The target was the putative transcriptional regulator ArsR from Alphaproteobacteria.

Target sequence: MTARPLTRPAAERLADRLRPLAQPQRLMILSLLLAGEHTVGEIETRTGIGQPALSQQLAELRRSGLVTTRRAARQVHYRIADTAGLRQTRAILTLFGDDAPQIRAEAPADPVPATPSPATPSRAAPPPDGAARFVHILAPGT

Starting minibinder sequence: QEFDWDEMEREAERFVRAGMSPEEAARILVEKYARKYGIVSRRELKAAYNELYALVYEKYEEYRRRQ

Modelled complex:
Amino acid sequence: MTARPLTRPAAERLADRLRPLAQPQRLMILSLLLAGEHTVGEIETRTGIGQPALSQQLAELRRSGLVTTRRAARQVHYRIADTAGLRQTRAILTLFGDDAPQIRAEAPADPVPATPSPATPSRAAPPPDGAARFVHILAPGT
Amino acid sequence: QEFDWDEMEREAERFVRAGMSPEEAARILVEKYARKYGIVSRRELKAAYNELYALVYEKYEEYRRRQ
């Protein structure tokens, strides 16, 4: 690219694309999503952002086109939508050098450790032969 | 067994259009789908609530923006 000043319309478009990124909770979510897809529960656990704020920020990230979803099994997985979003996220997070958010230094209650234990798979395994048969027996549209 | 996401989305949208709050709609959906899918543990119920709350909120945002 030759070095020319941006036109006013181009600068306005760039500013509009930056605006969704200029929010603390969104930056926290995006920094997590750089490492890969995450479910709503994983994002809550890792960032400490609870409802309703979590869903508000995820909705804004989706509306802005930075984040997209994939539905699988019983969870929705959030990810950065495309290569441009990945570049933009990396760029903004490193824009001022390696100054990381000071979440750990400021909040001794790291929200992360409590939940991601792999122990969650102990939902009552669906012996649910019985449950499936019960639903079948209940076939009157319950 | 996978969630029927299309059905859940349609119900979420219907509840939102009827003026239901995201919290109330998510609670109703969790109750229905926990029964349908045999979800009984507190951890799994909390996880389902988070997923369904997020789904409902997306429909809530879409509906509010069209008003």

All structures and changes in binding described here came from computation, not measurement.

For the Glu2Leu and Glu51Leu variant, binding was expected to be far weaker than the starting design's, which remained the incumbent. Glu2, in the binder's opening loop, had rested against the target's Ala73. Glu51, in helix 3, had touched the target's Val40 and Gln75 and hydrogen-bonded to the backbone of Val76. Leucine's side chain cannot form such a bond, which may have mattered, but the variant had no reliable placement and neither replacement could be blamed alone.

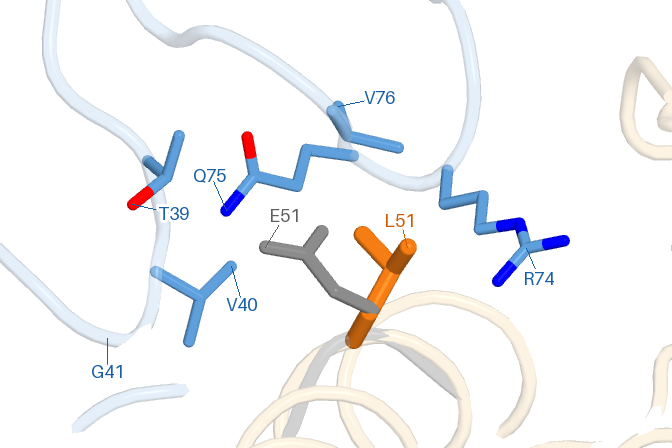
Glu51Leu near the target's Val40, Gln75 and Val76, with the old side chain gray, the new one orange and target residues blue. Throughout, dashed lines are the polar contacts of just the one model drawn; the text follows the consensus of the predictions, so the two can differ.

The short version for Gln1Lys, Glu2Val and Tyr57His: likely much worse binding. Gln1 had made a backbone hydrogen bond to the target's Arg74, while Tyr57 in helix 3 had lain across the target's Ser55, Gln56 and Ala59. A smaller, more polar histidine might cover that helical surface less well, though the modelled complex was too uncertain to show it.

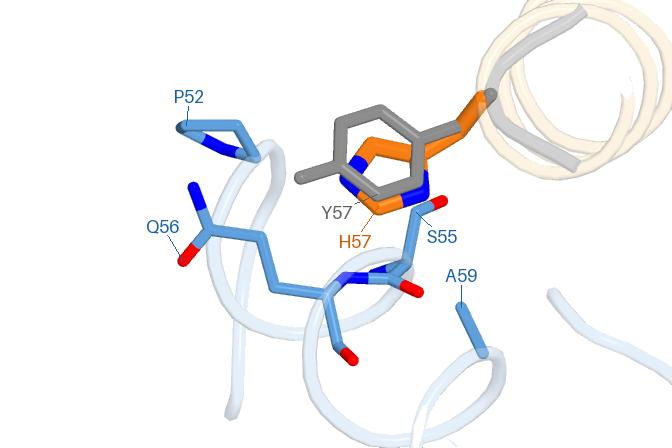
Tyr57His by the target's Ser55, Gln56 and Ala59.

When Glu9Arg and Arg65Lys were introduced into the incumbent, predicted binding declined. In helix 1, Glu9's salt bridge with the target's Arg71 gave way to two neighboring positive charges, a plausible cause. At the end of helix 3, Lys65 only grazed the target's Arg63, against which Arg65 had rested despite their shared charge. The binder also shifted, and its Tyr57 left the target's Ala59.

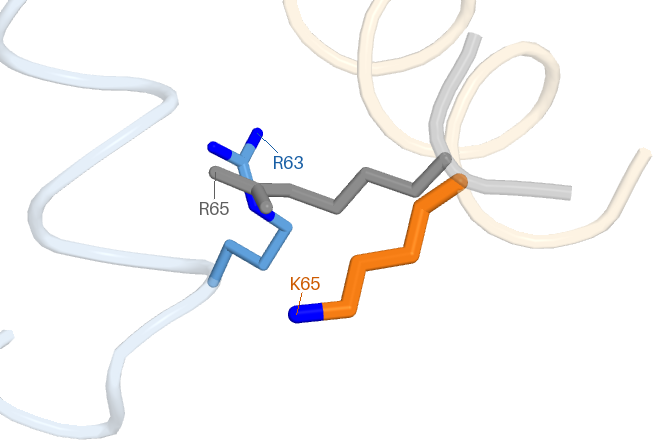
Arg65Lys beside the target's Arg63.

Computed binding after Ser41Trp and Arg65Asp was worse than the incumbent's. Asp65 turned the like-charge pairing with the target's Arg63 into a salt bridge, and loop position 41 had no lasting target contact with either side chain. As the binder moved, Tyr57 gained a hydrogen bond to the target's Gln56 but lost Ala59. These contacts did not readily explain the decline, and an attractive charge pair was no guarantee of a better design.

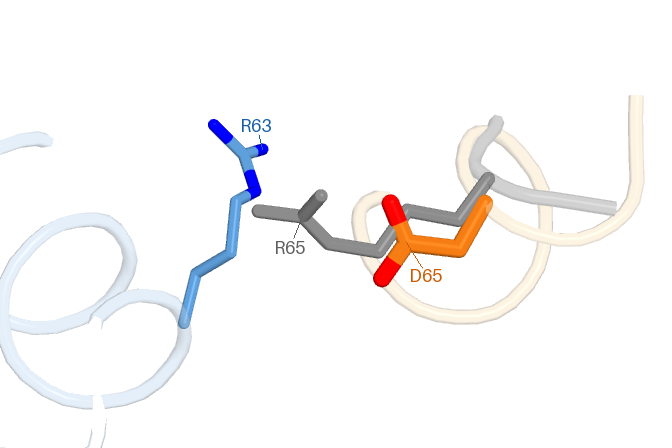
Arg65Asp beside the target's Arg63.

Taken alone, the Phe3Tyr variant was predicted to bind more tightly, and it became the incumbent. Like phenylalanine, tyrosine made a backbone-to-backbone hydrogen bond with the target's Ala73 and leaned on Arg74. The binder shifted, but no new contact accounted for the gain. The added hydroxyl may simply have suited the polar surroundings of this target loop.

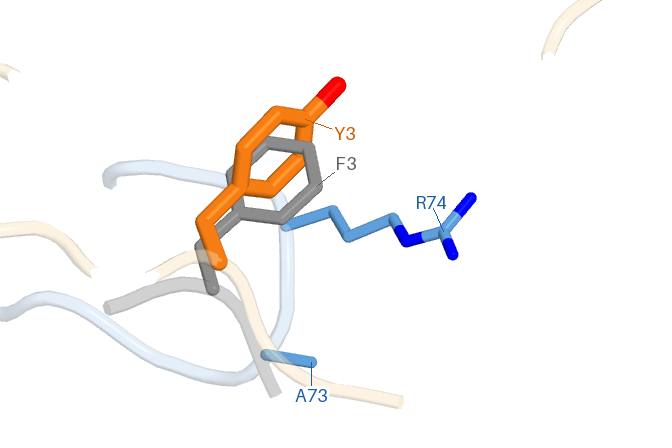
Phe3Tyr at the target's Ala73 and Arg74.

For the Gln1Met and Ala54Phe variant, binding was expected to be weaker than the incumbent's. Met1 kept the backbone hydrogen bond to the target's Arg74. Ala54, midway along helix 3, had only brushed the target's Val40, Ser55 and Tyr78, whereas phenylalanine pressed against Ser55, Leu58, Ala59 and Tyr78. The binder moved, and its Asn50 gained a hydrogen bond to the target's Gln51. The added contact brought no benefit, perhaps because the ring was too bulky.

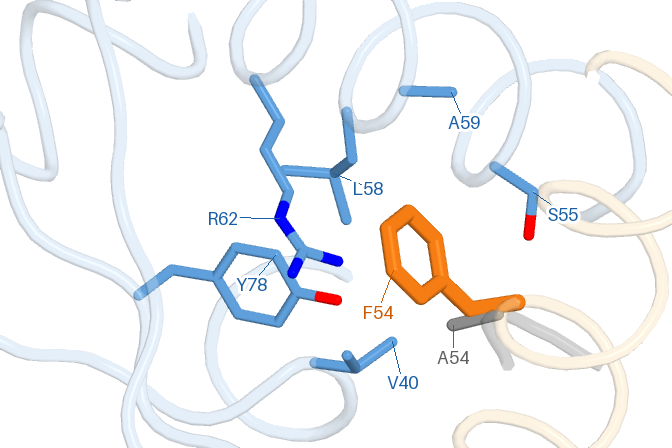
Ala54Phe among the target's Ser55, Leu58, Ala59 and Tyr78.

Glu2Asp with Ala54Phe, in short, likely meant worse binding. The shorter Asp2 still reached the target's Ala73, and Phe54 again met the target's Ser55, Leu58, Ala59 and Tyr78. The binder shifted, and Arg65 no longer rested on the target's Arg63. As the replacement shared with the previous variant, the phenylalanine was the stronger suspect.

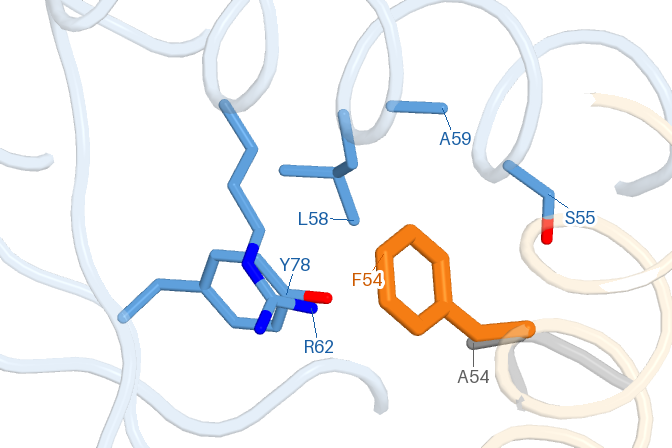
Ala54Phe with the target's Ser55, Leu58, Ala59 and Tyr78.

When Gln1Met and Asn50Leu were introduced, modelled binding held about steady, and the incumbent stayed. Met1 again preserved the backbone bond to the target's Arg74. In helix 3, Asn50 had touched the target's Val40 and hydrogen-bonded to Glu44. Leucine instead lay against the target's Glu44 and Gln51 in a shifted complex, so nonpolar contact may have made up for the lost bond.

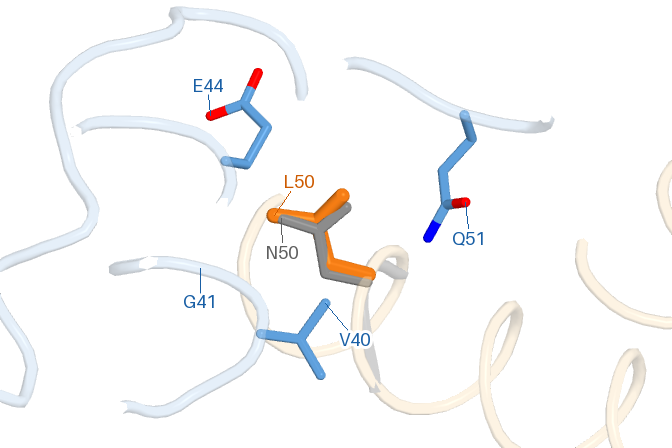
Asn50Leu near the target's Val40, Glu44 and Gln51.

Predicted binding after Glu2Asp and Glu61Trp fell below the incumbent's. Asp2 stayed on the target's Ala73. Glu61, late in helix 3, had hardly reached the target's Ala59, while tryptophan covered both Ala59 and Arg63. The binder's Tyr57 lost its own contact with that alanine, suggesting that the large ring competed with its neighbor for the same surface.

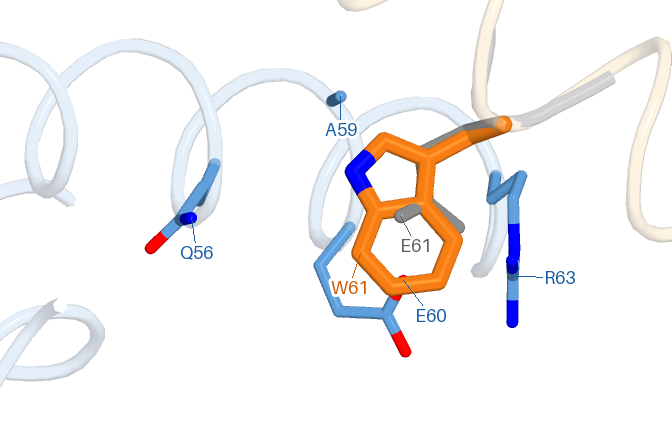
Glu61Trp near the target's Ala59 and Arg63.

The variant combining Glu2Asp, Asn50Leu and Glu51Asn was computed to bind more tightly and became the incumbent. Asp2 remained on the target's Ala73, and Leu50 met Glu44 and Gln51. Asn51 retained glutamate's contacts with the target's Val40, Gln75 and Val76, adding hydrogen bonds to Gln75 and the backbone of Arg74. An amide can both donate and accept hydrogen bonds, which probably suited this strand edge, although no variant isolated its effect.

The binder also shifted. Its Glu58 gained a salt bridge with the target's Arg71, its Lys59 came near that same positive charge, and its Glu61 took over from Tyr57 on the target's Ala59.

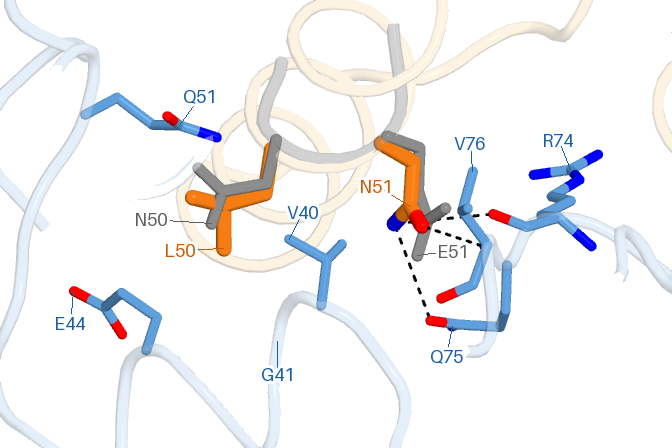
Glu51Asn and Asn50Leu among the target's Val40, Glu44, Gln51, Arg74, Gln75 and Val76.

For the Lys46Phe, Glu58Lys and Glu62Arg variant, binding was expected to be far weaker than the incumbent's. Each replacement removed a salt bridge from helix 3: Lys46 had paired with the target's Glu44, Glu58 with Arg71, and Glu62 with Arg62. Glu58 had also hydrogen-bonded to the target's Tyr78. No dependable arrangement emerged, but setting positive charges opposite the target's arginines plausibly caused repulsion.

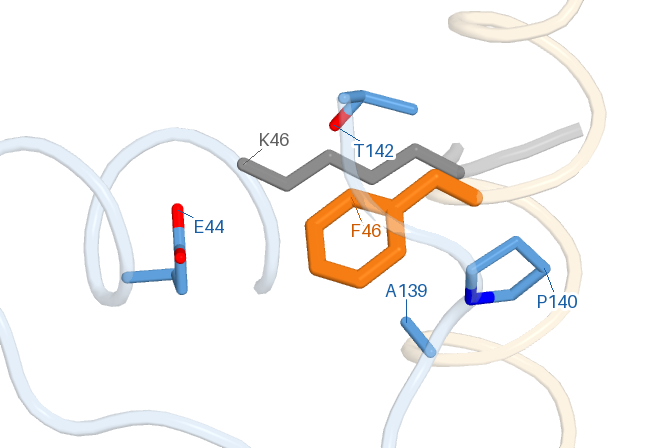
Lys46Phe near the target's Glu44, Ala139 and Pro140.

The short version for Asp2Glu and Asn51Arg: likely far worse binding. Glu2 scarcely reached the target's Ala73. Arg51 bonded to the backbone of the target's Arg74 and touched Val76, but gave up asparagine's contacts with Val40 and Gln75 and its bond to Val76. In the shifted complex, Tyr3 lost its backbone bond to the target's Ala73 and Glu58 its bridge to Arg71. Gains by the binder's Tyr37, Leu50 and Tyr57 did not compensate. Since glutamate had served at position 2 before, the long, positive arginine was the likelier cause.

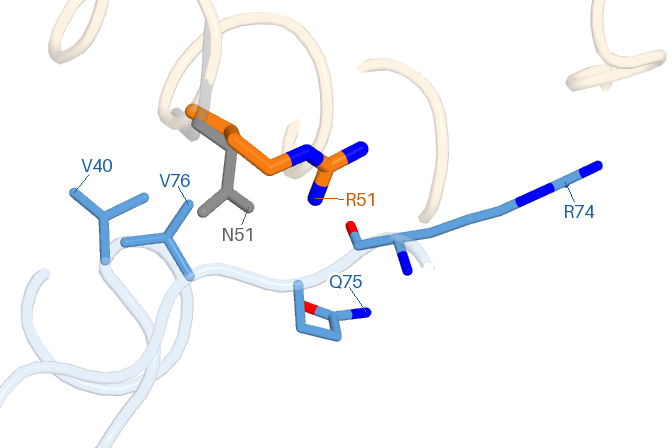
Asn51Arg by the target's Val40, Arg74, Gln75 and Val76.

When Ile28Arg and Lys46Arg were introduced, predicted binding improved, and this variant became the incumbent. Arg46 kept the salt bridge with the target's Glu44, for which its guanidinium group may offer better geometry. Position 28, in helix 2, had no persistent target contact before or after. With a shift of the binder, Tyr57 regained the target's Ala59, and Arg65 moved away from the like charge of the target's Arg62. Either replacement could have contributed.

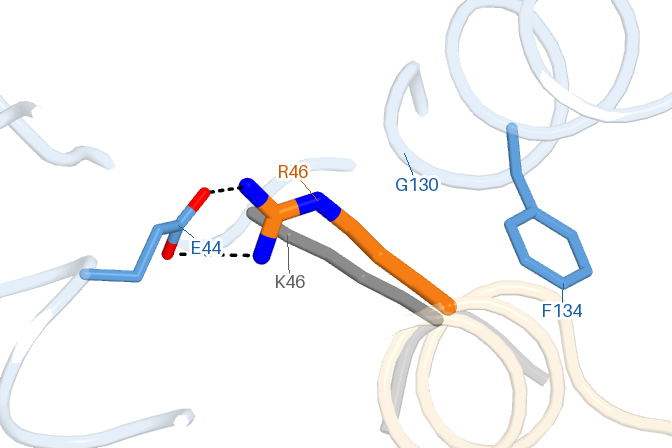
Lys46Arg near the target's Glu44 and Phe134.

Modelled binding after Arg46Tyr and Glu58Leu was much worse than the incumbent's. Tyr46 hydrogen-bonded to the target's Glu44 and touched Phe134, but could not form a salt bridge. Leu58 still lay against the target's Arg62, without glutamate's bridges to Arg62 and Arg71 or its hydrogen bond to Thr69. The binder's Tyr3 and Leu50 lost backbone bonds, and Tyr57 left the target's Ala59. Neutral side chains appeared to be poor substitutes for these charges, though the two losses could not be separated.

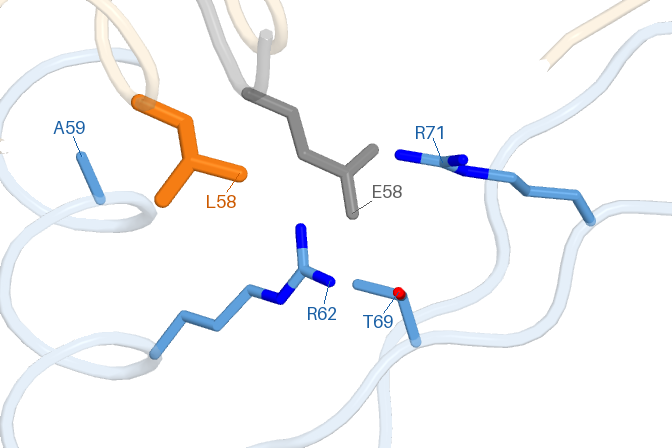
Glu58Leu near the target's Arg62, Thr69 and Arg71.

The Ala34Gly and Ala54Phe variant was predicted to bind less tightly than the incumbent. Ala54 had by now settled against the target's Val76, and phenylalanine exchanged this for Tyr78 as the binder shifted. Position 34 made no steady contact with the target, though glycine could have loosened helix 2. The binder's Lys59 moved away from the target's Arg71, but that relief was evidently not enough.

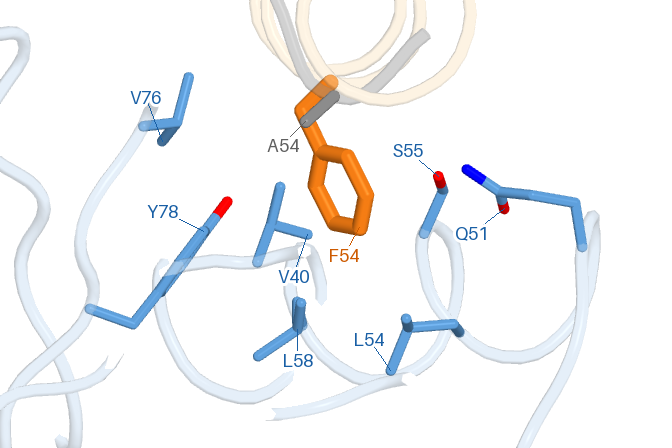
Ala54Phe near the target's Val76 and Tyr78.

For the Gln1Met, Ala54Phe and Val56Ala variant, weaker binding was expected. Met1 kept its backbone bond to the target's Arg74, and position 56 in helix 3 stayed out of regular contact. Phe54 left the target's Val76 for Ser55, Leu58, Ala59, Arg62 and Tyr78. The binder moved, losing the backbone bonds from Tyr3 to the target's Ala73 and Leu50 to Gln51, along with Asn51's contact on Gln75. The ring seemed to be accommodated at the expense of other contacts.

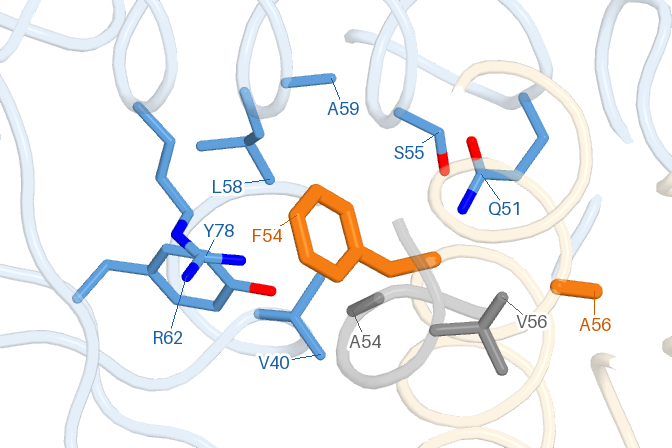
Ala54Phe and Val56Ala, with the target's Ser55, Leu58, Ala59, Arg62 and Tyr78.

For Ala54Phe alone, the short version was likely worse binding. The ring gave up the target's Val76 and met Val40, Gln51, Leu54, Ser55, Leu58 and Tyr78. Meanwhile the binder's Leu50 lost its backbone bond to the target's Gln51, and Tyr53 lost Pro52. This variant isolated phenylalanine as unfavorable, in line with every other that carried it. A small residue here probably let the surrounding helix seat properly.

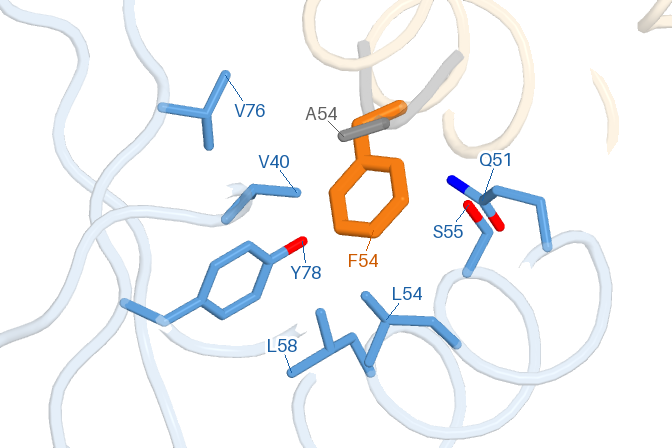
Ala54Phe among the target's Val40, Gln51, Leu54, Ser55, Leu58 and Tyr78.

When Gln1Met and Arg14Ala were introduced, computed binding declined sharply. Met1 held the backbone bond to the target's Arg74, and position 14 in helix 1 had no stable target contact either way. Leu50 lost its backbone bond to the target's Gln51, and Ala54 lost Val76, which hardly explained so large a drop. Met1 had appeared in a neutral variant, so Arg14 may have supported the binder's own fold, but this was not tested separately.

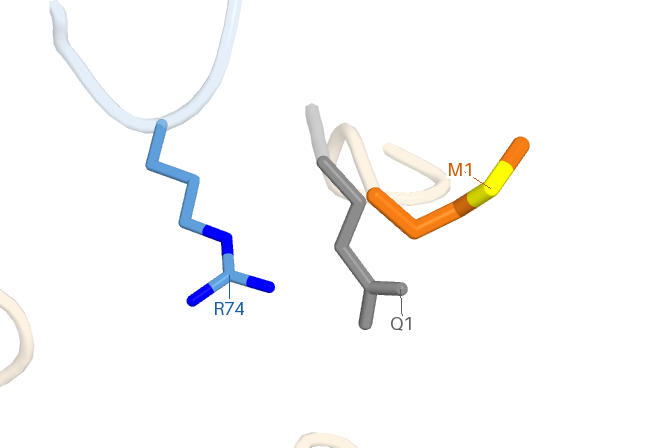
Gln1Met beside the target's Arg74.

The best design overall carried Glu2Asp, Phe3Tyr, Ile28Arg, Lys46Arg, Asn50Leu and Glu51Asn. It was predicted to bind far better than the starting design, with a confidently modelled interface.

Final sequence: QDYDWDEMEREAERFVRAGMSPEEAARRLVEKYARKYGIVSRRELRAAYLNLYALVYEKYEEYRRRQ

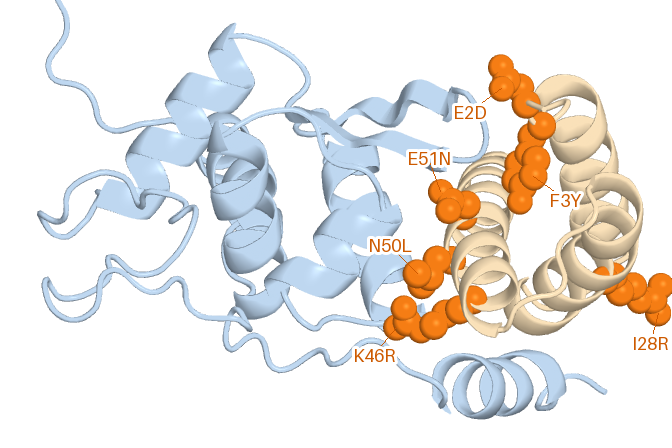
The final complex, with the target pale blue, the binder pale orange and side chains that differ from the start as orange spheres.

On the target's Arg71 to Val76 stretch, the predictions favored tyrosine at binder position 3, with backbone hydrogen bonds from positions 1 and 3. The best design also had a compact, polar asparagine at 51, and Trp5, never varied, spanned this stretch. Along the target's Gln51 to Ala59 helix, it kept Tyr53 and Tyr57 as aromatic cover, with leucine at 50 and a small alanine at 54. The binder's Val30 and Tyr49, also untested, met the target's Phe134.

The predictions further favored complementary charges: glutamates at binder positions 9, 58 and 62 facing the target's Arg71 and Arg62, and arginine at 46 facing Glu44. They argued most clearly against phenylalanine at 54. With less certainty, because the replacements came in groups, they disfavored reversing or removing those charges, leucine or arginine at 51, tryptophan at 61 and the loss of Arg14.